Scientist: The target is an SH3 domain-containing protein from Lutimaribacter, possibly just one domain of it, and the design is a 73-residue minibinder.

The target sequence is MLRCWMAVGLMLAGPAMADPFRVTGVAADDFLNVRAGPSTRFEVVAQLPNGSGGLSKEVCALVKPAPDAANRADLPEWCAISQGGAILGWVNARYLSPDSGAPADLPLMRGFRGDDDPCRLVGESAATVNYLDHTRWLVGCPAGSAGLAEILEEFGGDEVDRIGGYVLISVPGAE

The starting binder is MKKEVEIVDILPEKKGDYLENKVEVIYKDGKIKRMKFIKGGDSDDDDEDVKVIKSKSRKSFSKFVNELKKFIQ

This is the structural model for those sequences.
């Protein structure tokens, strides 16, 4: 019990790019609703399948589900999240788990299709150097992210690896 | 050192063609701060002791997240 509250307080203080999170606890035929605000009163703006990765917590709070006073010990925690650096919205934090398999240093750069693209250009590191080609882009899409299929199908990308919560795709391009 | 937040209450309200998120932040020391985030128009609200943040976009939840982060901290 004490470990849960300490993680919220300590981790938010230091690591803006701390450990990534993954969606857990969602049935295989269901989705985690991502909402415009931190309760079920807010509209759904996106959905994430179970196992979606590359998530970061931007801000978290204990939130009243309704206007009446509630027992503080039972208030749900909601977090605003980003995926691949793009803010998606708010989720109930009970569906977020640390992604212990994610590499500590996957060099994510700007969005491939624009600033809000969860798919990012990927730079050079020990983990990525063998996939870099000056005639192609190396793109990392979080697993379960919107538009991953487009990179493979419409941009002609070839999946070359999976590192942590990211699918790495070599995309022809350079003209 | 940041003040410790105990509860954040956020209530959405549709007012005709604009949307309003009413925010109440309750700190562990009992202090309360209030903010309104207004989407899609100009509200005529100038209430006391409430920080009002306006956005012309009706779908500006990213701006809401960023403003809330600043407001809580």
């Amino acid at each position: 019990m004490l470990r849960c509250w300490m993680a919220v307080g300590l981790m938010l203080a230091g690591p803006a790019m701390a450990d990534p999170f993954r969606v857990t606890g969602v049935a295989a035929d269901d989705f985690l609703n991502v909402r415009a605000g931190p309760s079920t009163r807010f509209e759904v703006v996106a959905q994430l399948p179970n196992g979606s990765g590359g998530l970061s917590k931007e801000v978290c709070a204990l939130v009243k589900p309704a206007p009446d006073a509630a027992n503080r010990a039972d208030l749900p925690e909601w977090c605003a999240i980003s995926q691949g650096g793009a803010i998606l919205g708010w989720v109930n934090a009970r569906y977020l788990s640390p992604d212990s398999g994610a590499p500590a240093d996957l060099p994510l750069m700007r969005g491939f299709r624009g600033d809000d693209d969860p798919c990012r250009l990927v730079g050079e590191s020990a983990a990525t150097v063998n996939y870099l080609d000056h005639t192609r882009w190396l793109v990392g899409c979080p697993a379960g992210s919107a538009g991953l299929a487009e990179i493979l199908e419409e941009f002609g990308g070839d999946e070359v690896d999976r590192i942590g919560g990211y699918v790495l795709i070599s995309v022809p391009g350079a003209e | 050192m940041k003040k410790e937040v105990e509860i954040v209450d956020i209530l959405p309200e549709k007012k005709g063609d604009y949307l309003e998120n009413k925010v109440e932040v309750i700190y562990k020391d009992g202090k309360i701060k209030r903010m309104k985030f207004i989407k899609g128009g100009d509200s005529d609200d100038d209430d006391e002791d409430v920080k009002v943040i306006k956005s012309k976009s009706r779908k500006s939840f990213s701006k809401f997240v960023n403003e809330l982060k600043k407001f809580i901290q």

What is the site like?

Colleague: It is mostly strands and loops. The binder's first strand pairs with the target's backbone at Leu62 and reaches Phe42, while its helix covers a largely hydrophobic patch around the target's Trp90. Every structure and binding effect we discuss is computed, not measured.

Scientist: Suppose I claim that the Leu68Ala variant and the baseline, our best design so far, bind about equally. True or false?

Colleague: False; it is predicted to bind worse. Leu68, in the binder's helix, rests against the target's Trp90, and the variant has no reliable pose. Alanine is probably too short to cover that ring.

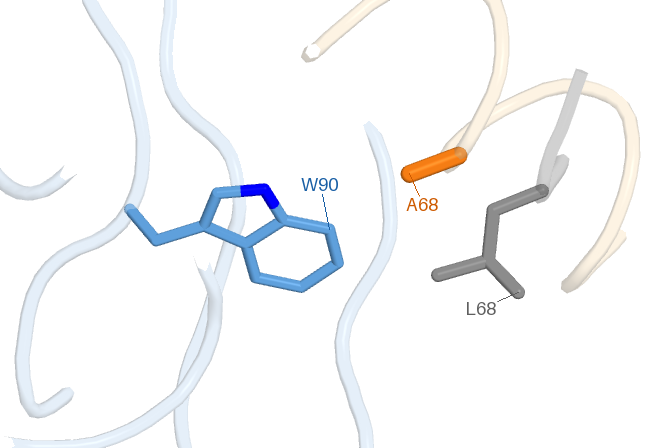
Leu68Ala beside the target's Trp90, with the old side chain gray, the new one orange and target residues blue. Here and below, any dashes link polar atoms that lie close in one sampled model; the text follows the consensus of the predictions, so the two can differ.

Scientist: Does Glu6Lys leave binding better or worse?

Colleague: Neither; predicted binding is about equal. This first-strand position goes from grazing the target's Leu62 to forming a backbone hydrogen bond with it, which needs no particular side chain.

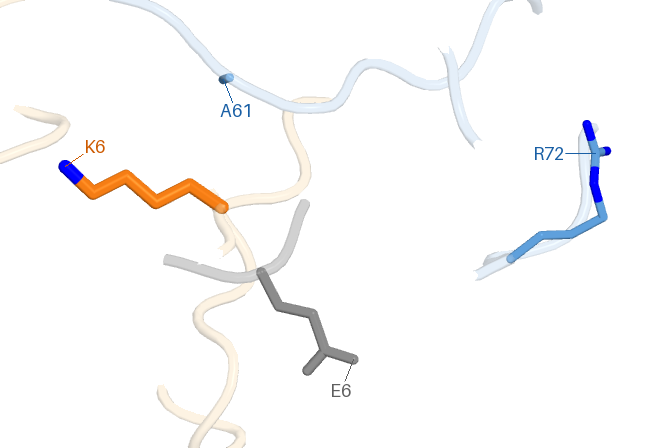
Glu6Lys with the target's Ala61 and Arg72.

Scientist: What does Leu11Ile do to binding?

Colleague: It leaves predicted binding essentially unchanged. Either side chain, further along that strand, only brushes the target's Arg41, so branching seems unimportant.

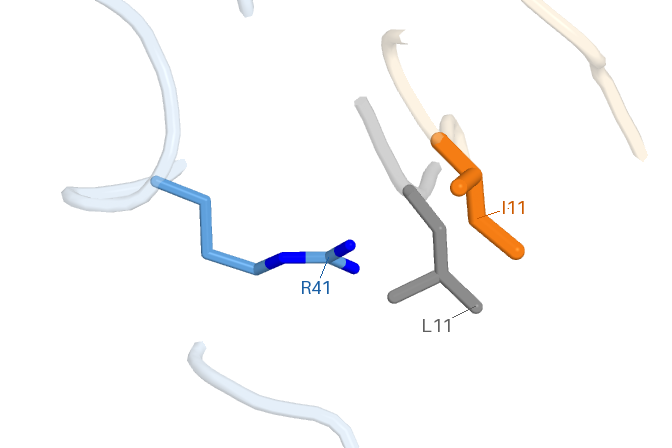
Leu11Ile near the target's Arg41.

Scientist: Sort Phe61Met with Phe64His: stronger binder, weaker binder or no change?

Colleague: Weaker, as modelled. In the helix, Phe61 lies against the target's Ala36, Val45, Leu88 and Gly89, while Phe64 grazes its Ala36 and Trp90. The variant has no dependable pose. Polar histidine may suit this greasy patch poorly, but neither mutation can be blamed alone.

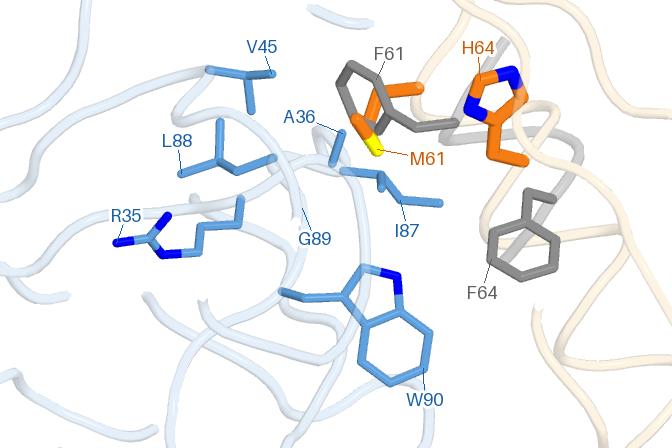
Phe61Met and Phe64His amid target residues including Ala36, Val45 and Trp90.

Scientist: Is the binder improved by Glu6Gln?

Colleague: It appears not; predicted binding hardly moves. Like lysine, glutamine makes the backbone hydrogen bond to the target's Leu62. Negative, positive and neutral side chains all fare alike here.

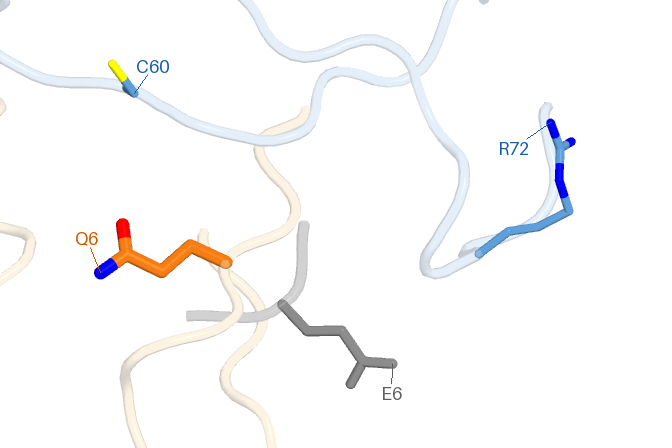
Glu6Gln with the target's Cys60 and Arg72.

Scientist: I only have budget for variants that improve binding. Does Phe61Leu qualify?

Colleague: It does; predicted binding goes up, and this becomes the baseline. Leucine keeps the target's Ala36 and Gly89 but gives up Val45 and Leu88. The contacts alone don't explain the gain, though a compact hydrophobic side chain may seat the helix more comfortably.

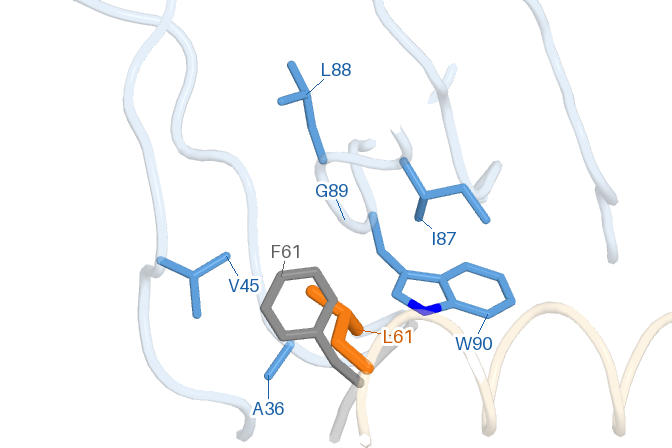
Phe61Leu facing target residues including Ala36, Val45, Leu88 and Gly89.

Scientist: True or false: Leu11Asp with Lys63Glu binds about as well as that baseline?

Colleague: False; it is predicted to bind far better, and both mutations carry forward. In the outgoing baseline Leu11 touches the target's Pro67, whereas Asp11 lies against its Lys64, where negative charge may be welcome. Helix position 63 makes no lasting contact either way.

The pose also shifts. The binder's Ile7 moves from the target's Asn71 and Leu75 to Arg72. The binder's Ile10 trades the target's Phe42 for Ala61 and gains a backbone hydrogen bond to Leu62. Better strand pairing could explain the gain, but the credit belongs to both mutations together.

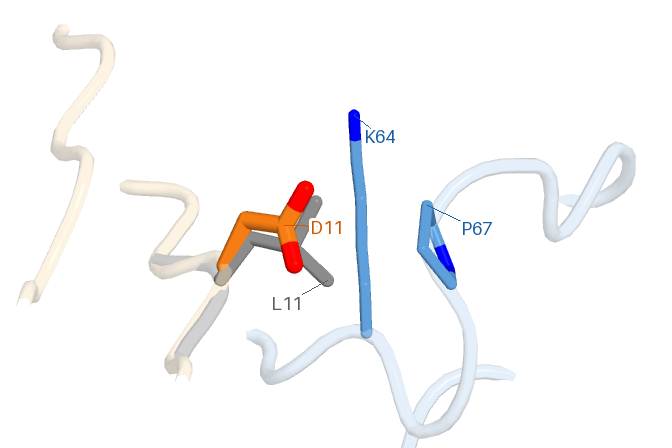
Leu11Asp with the target's Lys64 and Pro67, the old binder laid onto the new pose.

Scientist: Tell me whether Lys14Asp makes binding better or worse.

Colleague: Far worse, by prediction. Lys14, in the first strand, lies against the target's Phe42 and forms a salt bridge with its Glu43. Aspartate keeps neither, probably being too short and wrongly charged. The pose shifts, and although the binder's Glu6 gains a salt bridge to the target's Arg72, its Ile10 loses backbone bonds to the target's Leu62 and Lys64.

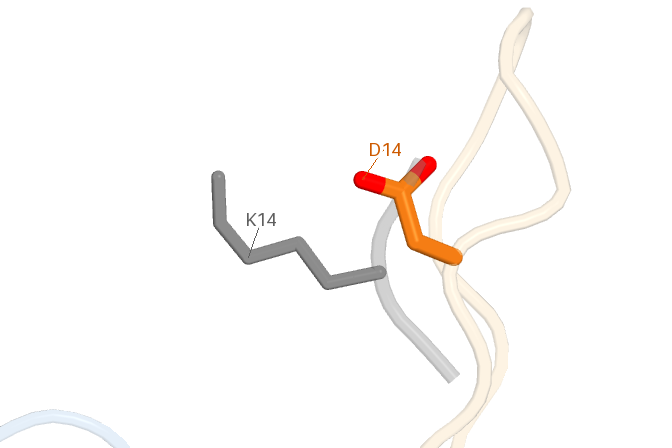
Lys14Asp, with the old binder laid onto the new pose and no target residue close enough to draw.

Scientist: Explain what Phe64Leu does.

Colleague: It greatly impairs predicted binding. In this baseline the binder's Phe64 presses on the target's Trp90, while leucine finds no stable contact. The binder shifts, its Ile10 leaving the target's Ala61 and Leu62 for Arg41 and Phe42. A broad aromatic ring seems needed here, consistent with the earlier variant carrying the smaller, polar histidine.

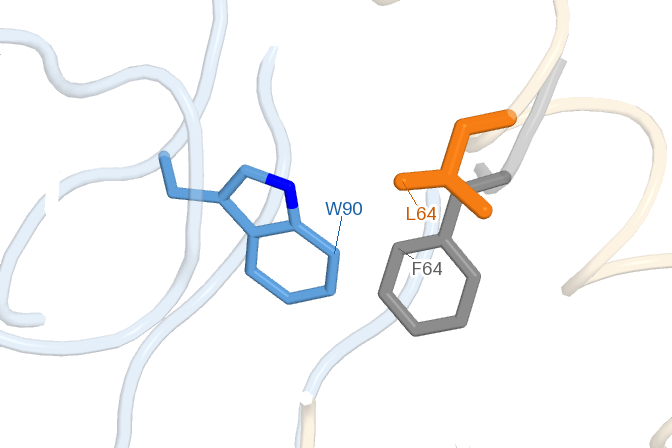
Phe64Leu beside the target's Trp90.

Scientist: Where does Leu19Met fall: stronger, weaker or no change?

Colleague: Stronger, as computed, making it the new baseline. Both residues, on the second strand, contact the target's Phe42, and the binder's Pro12 loses touch with the target's Pro38. Flexible methionine may fit the ring better, but the contacts don't establish why.

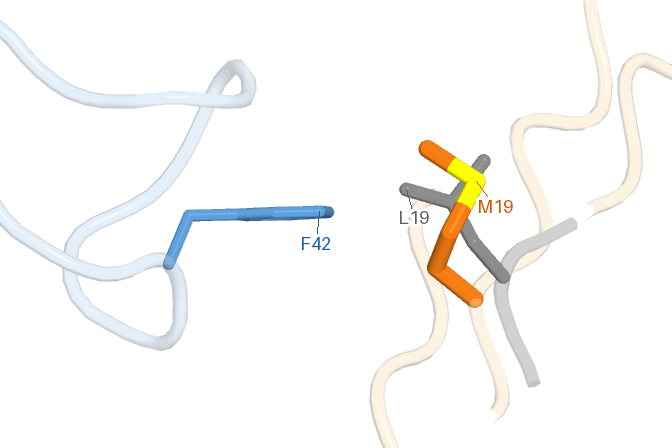
Leu19Met against the target's Phe42.

Scientist: Does Ile7Ser improve the binder?

Colleague: Apparently not; predicted binding stays about level. Ile7, in the first strand, leans on the target's Arg72, whereas serine just skims its Leu62. The binder's Lys69 also loses contact with the target's Val59. Both lost contacts seem dispensable.

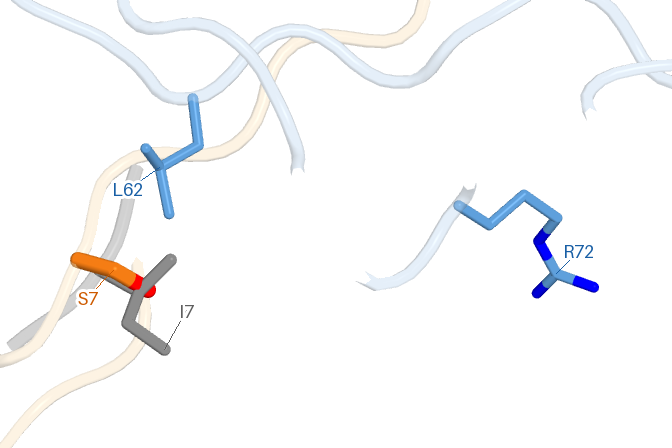
Ile7Ser with the target's Leu62 and Arg72.

Scientist: Does Arg58Lys earn a place in my budget for improvements?

Colleague: No; predicted binding is flat. This loop position keeps its positive charge, and neither residue steadily touches the target.

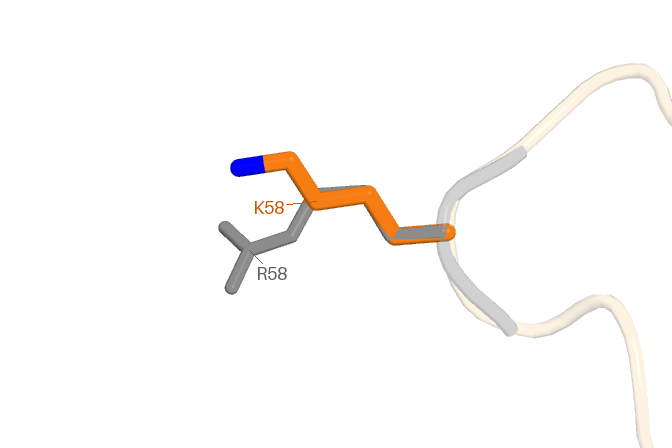
Arg58Lys, with no target residue close enough to draw.

Scientist: I claim Lys31Ser and the baseline bind about equally. True or false?

Colleague: False; it is predicted to bind far worse. Neither residue, on the third strand, has a lasting target contact. Yet the binder's Ile10 loses its backbone bonds to the target's Leu62 and Lys64, and its Asp11 leaves that lysine. The effect looks indirect, perhaps through the binder's own sheet.

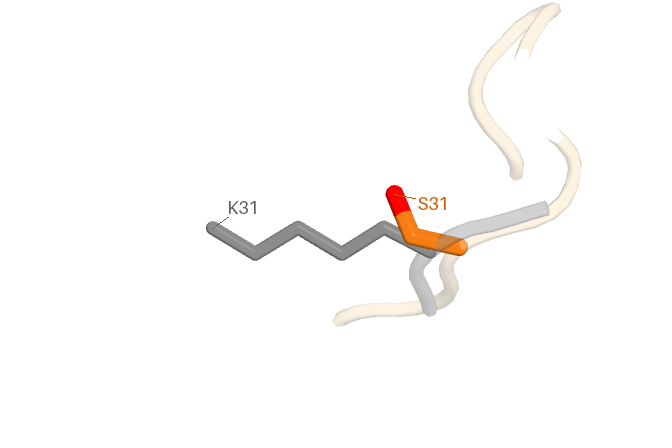
Lys31Ser, with the old binder laid onto the new pose and no target residue near enough to draw.

Scientist: Is binding better or worse with Ile26Thr and Leu61Pro together?

Colleague: Much worse, as predicted. Second-strand Ile26 grazes the target's Arg72, and threonine loses that touch. Pro61 keeps the target's Gly89 but not Ala36. The pose shifts, and the binder's Ile10 again loses both backbone bonds. Proline may distort the helix and threonine may loosen the binder's core, but their effects can't be separated.

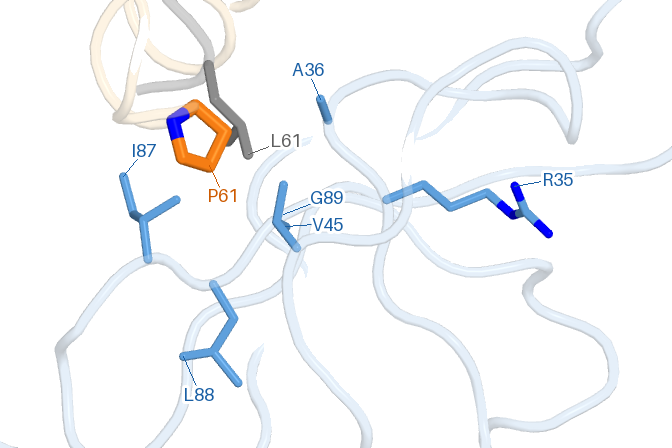
Leu61Pro among target residues including Ala36 and Gly89.

Scientist: What is the effect of Lys39Met?

Colleague: It impairs predicted binding. Lys39, on the third strand, has no steady target contact. Methionine brushes the target's Ala36 and Phe42, while the binder's Lys14 loses its hold on Phe42. The faint new contacts may come at the cost of a more useful one.

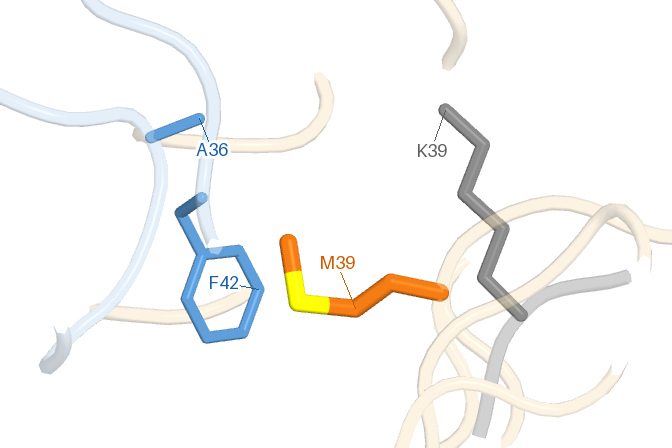
Lys39Met near the target's Ala36 and Phe42.

Scientist: Which design is best overall?

Colleague: The one carrying Leu11Asp, Leu19Met, Phe61Leu and Lys63Glu. It is predicted to bind far better than the start, with a confidently modelled interface.

Its sequence is MKKEVEIVDIDPEKKGDYMENKVEVIYKDGKIKRMKFIKGGDSDDDDEDVKVIKSKSRKSLSEFVNELKKFIQ

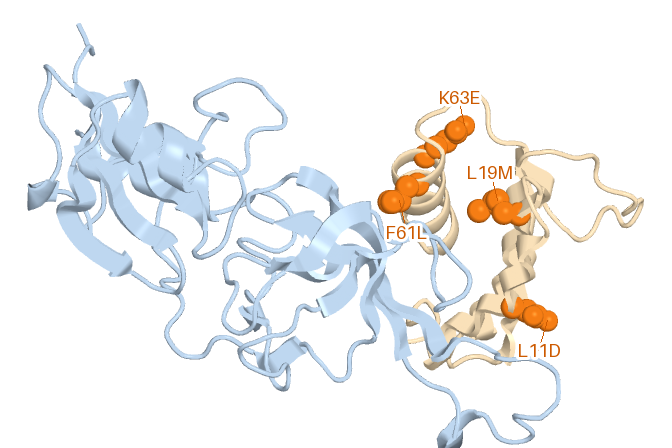
The final complex, with the target pale blue, the binder pale orange and side chains that differ from the start as orange spheres.

Scientist: So what does this target want from a binder?

Colleague: The predictions favor a first strand paired with the target's backbone, through the binder's Val8 and Ile10 to the target's Leu62, and through Ile10 to its Lys64. They favor the binder's Asp11 beside that lysine, though only as tested with Glu63, and its long, positive Lys14 and flexible Met19 against the target's Phe42. The binder's Asp9 and Glu24 form salt bridges with the target's Arg72, as its Lys69 does with Glu58, but these three are untested.

On the helix, they favor leucine at 61 over the target's Ala36 and Gly89, with aromatic Phe64 and bulky, hydrophobic Leu68 against its Trp90. Binder positions 6, 7 and 58 tolerate the changes tried. The predictions argue against shrinking 64 or 68, aspartate at 14, methionine at 39 and probably proline at 61. They also favor keeping Lys31, though it makes no steady contact: every large predicted loss comes with Ile10 losing its backbone bond to the target's Leu62.